# Minibinder design against RsfS

The target is ribosomal silencing factor RsfS from Synergistales.

Target sequence: MTKLSIEHRYQKLVEKLLFKSAEEVTLIDLTHLNAEADVFLIATANSDVHMRTLLNVVEETLDAEGTSYVVEGRNSSLWGLIDTGKLVVHIFSKRGRDFYRIESIWGDAPTTVFAD

Starting minibinder sequence: SVKKAAEIIKEKAELIEHPQILRIYLKSGEMINQLSNLLEELGEEISEETRERIRRILEATEKDLSDEEVKEVKEELISVLEEIINQ

Co-folded model of the target and the binder:
Amino acid sequence: MTKLSIEHRYQKLVEKLLFKSAEEVTLIDLTHLNAEADVFLIATANSDVHMRTLLNVVEETLDAEGTSYVVEGRNSSLWGLIDTGKLVVHIFSKRGRDFYRIESIWGDAPTTVFAD
Amino acid sequence: SVKKAAEIIKEKAELIEHPQILRIYLKSGEMINQLSNLLEELGEEISEETRERIRRILEATEKDLSDEEVKEVKEELISVLEEIINQ
């Protein structure tokens, strides 16, 4: 799967997150690794309320597509997660993002940071 | 210091209650690198048994783990880090 193909597949979800003021929206292509997921999509929120807003946006998008998922950490102040199997969405507070730094692992993985 | 490094890893693990988030953290390069660096920096006062517990945790993170197994790895990780902190 090419970087452009992965970016196109999740473009709508990225745009929805950016529209809701998500920061540091980052897509990591895991398909060349022995990871269970194909893609991590990571976004940063500026408050607990904002974290829940971003989680809701993702859930609504997946619901509309008929995609099954599990949600963890909905009431966390650090790290919320939505797992579809192939796509895993991580919603962090700024503090949680800095504390865990999970994206730092995948240094060789194709990575896209979205602006706008 | 070794103790400060152990405390940081322990705190990160303790704060994660959900199995999928825990699985991702335990398999993360950040955790693996921090734990590996800790293992390399341990002084001679830390037993070989304790070192082997850390190696087994690192090996476990490479496997497909059930929800119960990730919880068990978390508990073992916290236990071994507490031992190091309290030396």
């Amino acid at each position: 799967m090419t970087k452009l193909s992965i970016e196109h597949r999740y473009q709508k979800l990225v745009e929805k997150l950016l529209f809701k003021s998500a920061e540091e929206v980052t897509l990591i292509d895991l398909t060349h690794l022995n990871a269970e997921a194909d893609v991590f999509l990571i976004a940063t929120a500026n408050s607990d309320v904002h974290m829940r807003t971003l989680l809701n946006v993702v859930e609504e998008t997946l619901d509309a597509e008929g995609t099954s998922y599990v949600v963890e950490g909905r009431n966390s102040s650090l790290w919320g997660l939505i797992d579809t199997g192939k796509l895993v969405v991580h919603i962090f507070s700024k503090r949680g993002r800095d504390f865990y730094r999970i994206e730092s692992i995948w240094g060789d993985a194709p990575t896209t940071v979205f602006a706008d | 210091s070794v103790k400060k490094a152990a405390e940081i890893i322990k705190e990160k693990a303790e704060l994660i209650e959900h199995p999928q988030i825990l699985r991702i953290y335990l398999k993360s390069g950040e955790m693996i690198n921090q734990l590996s660096n800790l293992l390399e920096e341990l002084g001679e006062e830390i037993s070989e048994e304790t070192r082997e517990r850390i190696r087994r945790i690192l090996e476990a993170t490479e496997k497909d783990l059930s929800d119960e197994e990730v919880k068990e790895v978390k508990e073992e990780l916290i236990s071994v880090l507490e031992e190091i902190i309290n030396q």

All structures and binding outcomes here are computed estimates, and none has been tested experimentally.

1. The predicted outcome of Ile16→Gly is a much less stable complex than the starting design forms. Ile16 lies in the loop after the binder's first helix and rests against target Tyr100. Glycine keeps no lasting contact, and binder Pro19 also loses touch with target Glu72. Binder Leu15 now reaches Tyr100, but apparently cannot replace the missing hydrophobic side chain.

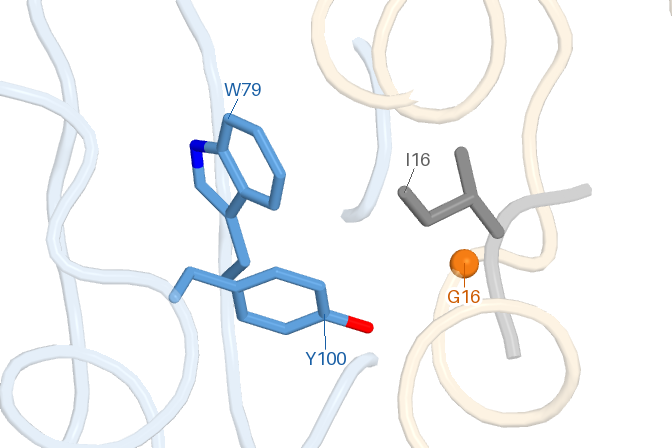
Ile16→Gly beside target Trp79 and Tyr100, with the old side chain in gray, the new residue in orange and the target's residues in blue. Throughout, dashed lines are the polar contacts of just the one model drawn; the description keeps to bonds found in a majority of the models.

2. Gln20→Tyr is predicted to weaken binding sharply. Gln20, in the binder's second helix, lies against target Glu72 and hydrogen-bonds to it through the backbone. The tyrosine variant cannot be placed reliably on the target, so its contacts are unknown. A bulky ring may obstruct the close approach that the backbone bond needs.

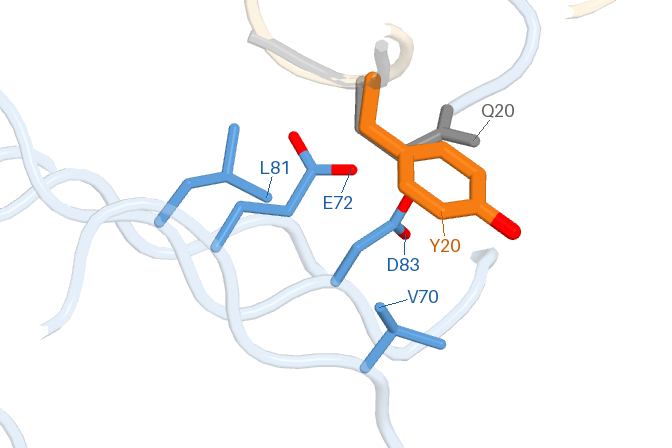
Gln20→Tyr laid onto the earlier design's pose, near target Val70, Glu72, Leu81 and Asp83.

3. Ile24→Met is a strongly affinity-reducing change in the prediction. From the second helix, Ile24 meets the rings of target Phe40, Trp79 and His90. Methionine is also hydrophobic, yet it leaves the binder's placement uncertain, perhaps because the longer chain fits poorly here.

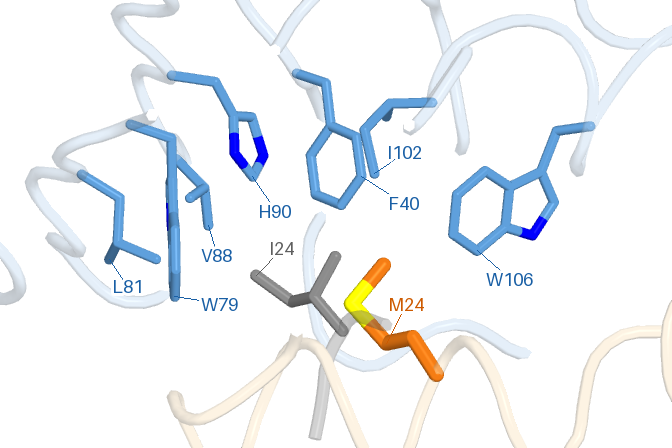
Ile24→Met among target residues including Phe40, Trp79, Leu81 and His90.

4. In this trial, Ile24→Trp renders the modeled binder far less sticky toward the target. No dependable binding arrangement emerges to show what replaces isoleucine's contacts. Taken with methionine, this suggests that the space beside target Phe40, Trp79 and His90 is too limited for a larger side chain.

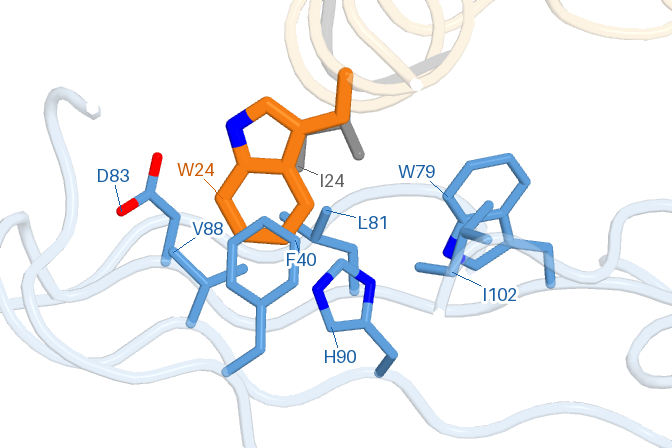
Ile24→Trp overlaid on the earlier pose, with target residues including Phe40, Trp79 and His90.

5. The computed outcome of Gln20→Gly is a more stable complex. Glycine keeps the backbone hydrogen bond to target Glu72, although the packing of both Gln20 and binder Pro19 against that residue is lost. Those losses do not explain a gain, but alongside the tyrosine result they suggest that the backbone matters here and a side chain gets in the way. This variant becomes the running best.

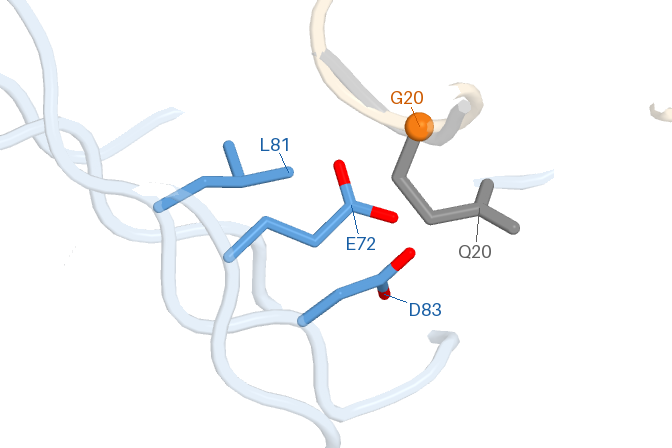
Gln20→Gly beside target Glu72, Leu81 and Asp83.

6. Ile21→Met is expected to weaken binding greatly relative to the new running best. Ile21, in the second helix, nestles against target Glu72, Trp79 and Leu81, and its backbone hydrogen-bonds to Glu72. Methionine keeps all these contacts, so they do not account for the drop. Its more flexible chain may cost more to hold still.

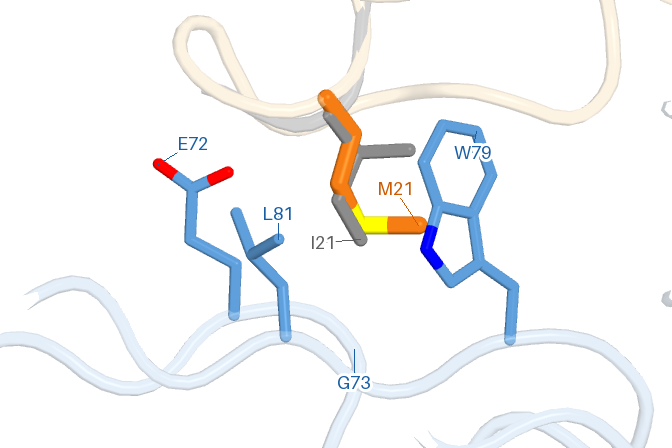
Ile21→Met with target Glu72, Gly73, Trp79 and Leu81.

7. Glu30→Tyr is a change that greatly reduces predicted affinity. In the running best, this third-helix glutamate hydrogen-bonds to target Ser104. Tyrosine gives up that bond and leans on target Ile105 instead. A carboxylate is a good partner for a serine hydroxyl, and the new hydrophobic contact seems a poor exchange.

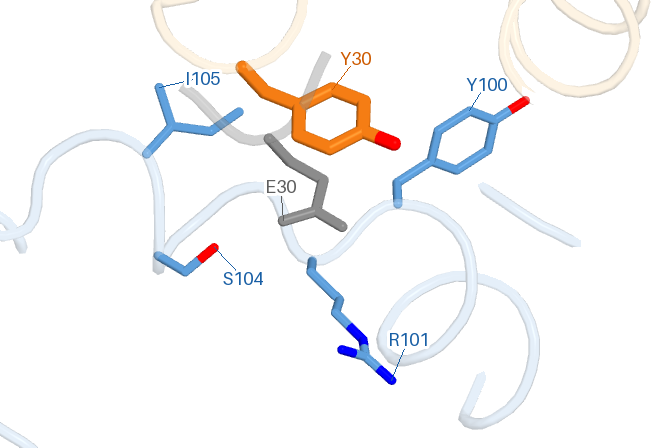
Glu30→Tyr near target Tyr100, Arg101, Ser104 and Ile105.

8. Gly29→Phe makes the binder much less sticky in the prediction. Gly29, at the start of the third helix, has no persistent contact with the target, whereas phenylalanine reaches target Ile105. The added contact does not explain the loss. Glycine permits backbone angles that other residues resist, which may matter where a loop enters a helix.

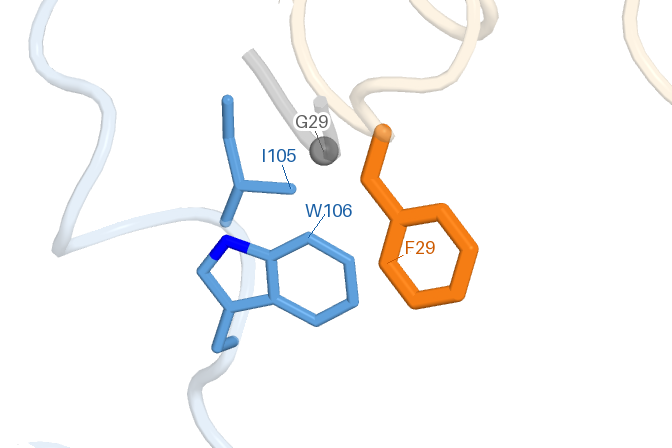
Gly29→Phe beside target Ile105 and Trp106.

9. The modeled outcome of Ile21→Leu is a strongly destabilized complex. Leucine retains the backbone bond to target Glu72 and the packing with Glu72, Trp79 and Leu81, but binder Ile24 loses contact with target Phe40. Moving the side chain's branch point may shift how the helix sits. As with methionine, hydrophobicity alone seems insufficient without isoleucine's shape.

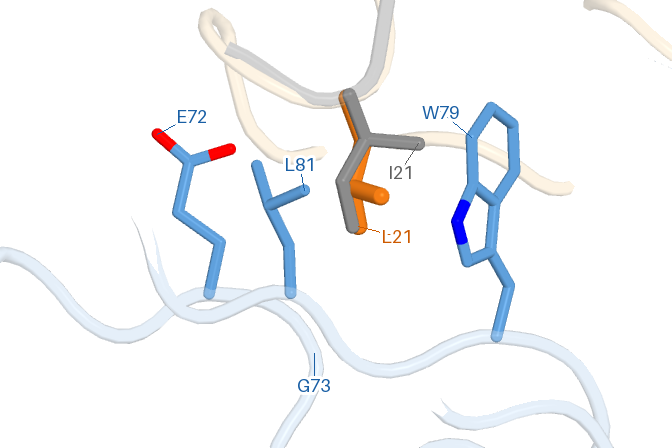
Ile21→Leu with target Glu72, Gly73, Trp79 and Leu81.

10. Ile24→Asn is predicted to strengthen binding. In the running best, Ile24 touches target Phe40, Trp79, Leu81 and His90. Asparagine keeps only Trp79 and His90, while binder Ser28 gains contact with target Ile102. A compact amide may suit those nitrogen-containing rings and let the neighboring loop settle, which would fit the poor showing of the larger methionine and tryptophan. Asn24 joins Gly20 in the running best.

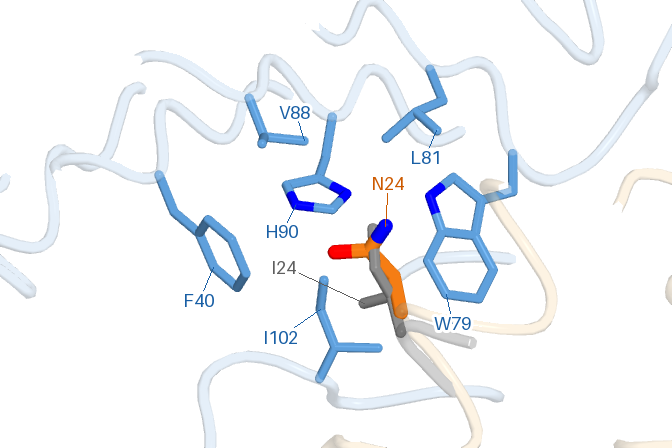
Ile24→Asn among target Phe40, Trp79, Leu81, Val88, His90 and Ile102.

11. Gly29→Tyr is computed to be a strongly affinity-reducing mutation. Gly29 only grazes target Ile105 in the running best, and with tyrosine the binder has no well-defined position on the target. Both aromatic replacements fare badly, suggesting that this junction needs glycine's small size or its backbone freedom.

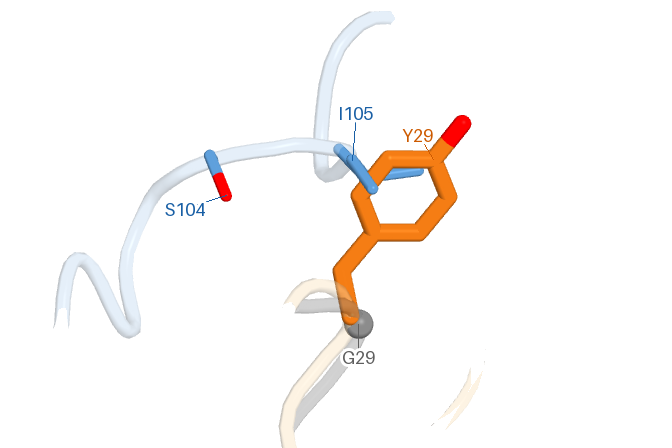
Gly29→Tyr laid onto the earlier pose, beside target Ser104 and Ile105.

12. In this trial, Tyr25→Ile leaves the modeled binder far less sticky. Tyr25 extends from the second helix to the aromatic rings of target Trp79 and Tyr100. The variant's placement is too uncertain to assign contacts. Isoleucine is shorter and branches next to the backbone, so it may lack the reach or shape to meet both rings.

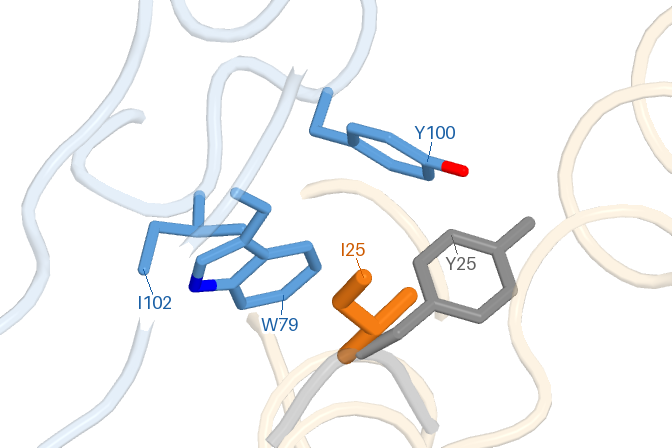
Tyr25→Ile overlaid on the earlier pose, with target Trp79, Tyr100 and Ile102.

13. The predicted outcome of Pro19→Glu is a large loss of complex stability. Pro19 begins the second helix and just brushes target Glu72, while the glutamate variant yields no trustworthy arrangement. A new negative charge could repel Glu72, and removing proline could loosen the start of the helix. This trial cannot separate the two effects.

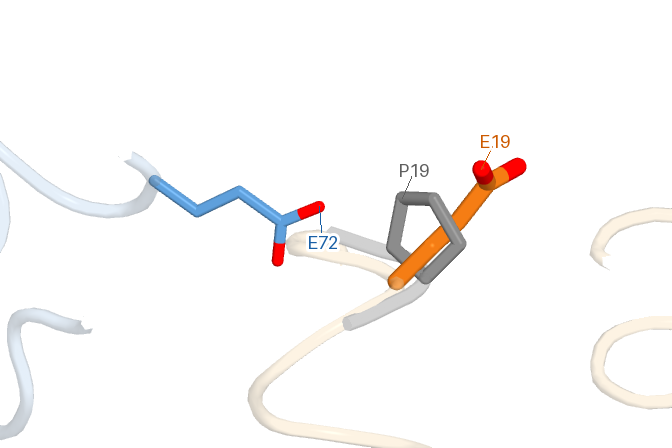
Pro19→Glu laid onto the earlier pose, next to target Glu72.

14. Tyr25→Leu leaves predicted binding about unchanged. Leucine preserves tyrosine's packing against target Trp79 and Tyr100, although binder Leu15 loses contact with target Phe99. An aromatic ring therefore seems optional, and leucine, which branches farther out than isoleucine, may fill the space better than its isomer. With no clear gain, the running best keeps Tyr25.

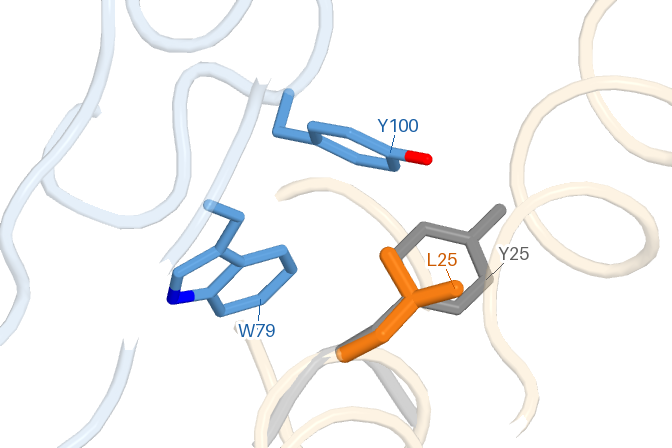
Tyr25→Leu beside target Trp79 and Tyr100.

15. Glu11→Lys is a change that steeply lowers computed affinity. Glu11, in the first helix, lies against target Phe99, and the lysine variant cannot be positioned with confidence. That packing contact alone does not explain the result. Reversing the charge might upset the electrostatics within the binder or across the interface.

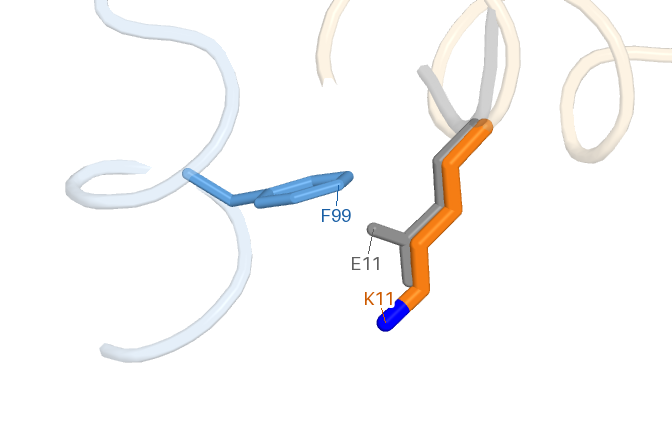
Glu11→Lys overlaid on the earlier pose, near target Phe99.

16. Lys12→Pro is expected to make the binder much less sticky. Lys12, also in the first helix, presses against target Phe99 and Tyr100, hydrogen-bonds to the backbone of Phe99, and uses its own backbone to bond with Tyr100. No reliable complex emerges with proline. It lacks both lysine's long side chain and a backbone NH, so it probably removes contacts and distorts the helix as well.

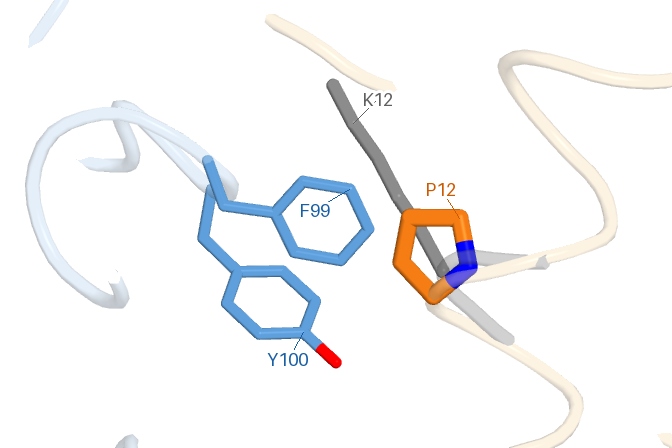
Lys12→Pro laid onto the earlier pose, with target Phe99 and Tyr100.

The overall best design carries Gln20→Gly/Ile24→Asn. It is predicted to bind far better than the starting design, and its interface is modeled with confidence.

Final sequence: SVKKAAEIIKEKAELIEHPGILRNYLKSGEMINQLSNLLEELGEEISEETRERIRRILEATEKDLSDEEVKEVKEELISVLEEIINQ

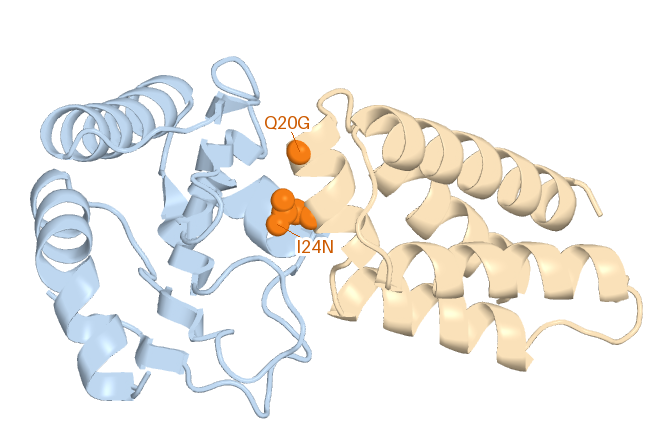
The whole final complex, with the target in pale blue, the binder in pale orange and Gln20→Gly/Ile24→Asn marked by orange spheres.

The predictions favor a binder that covers target Trp79, Phe99 and Tyr100 while holding target Glu72 through the backbone at binder positions 20 and 21. On the binder, Glu11, Lys12 and Leu15 meet Phe99, while Ile16 and Tyr25 each span Trp79 and Tyr100. Position 21 does best with isoleucine, and position 25 accepts tyrosine or leucine. Elsewhere, small or polar residues are preferred: glycine at 20 and 29, asparagine at 24 against target Trp79 and His90, and glutamate at 30 to bond with target Ser104.

The same predictions argue against adding bulk at binder positions 20, 24, 29 and 30, removing the side chain at 16, or introducing lysine at 11, proline at 12 or glutamate at 19. Hydrophobic residues are not interchangeable either: methionine or leucine at 21 and isoleucine at 25 all cost a great deal of predicted affinity. On this surface, the shape of a side chain appears to matter more than how many target residues it touches.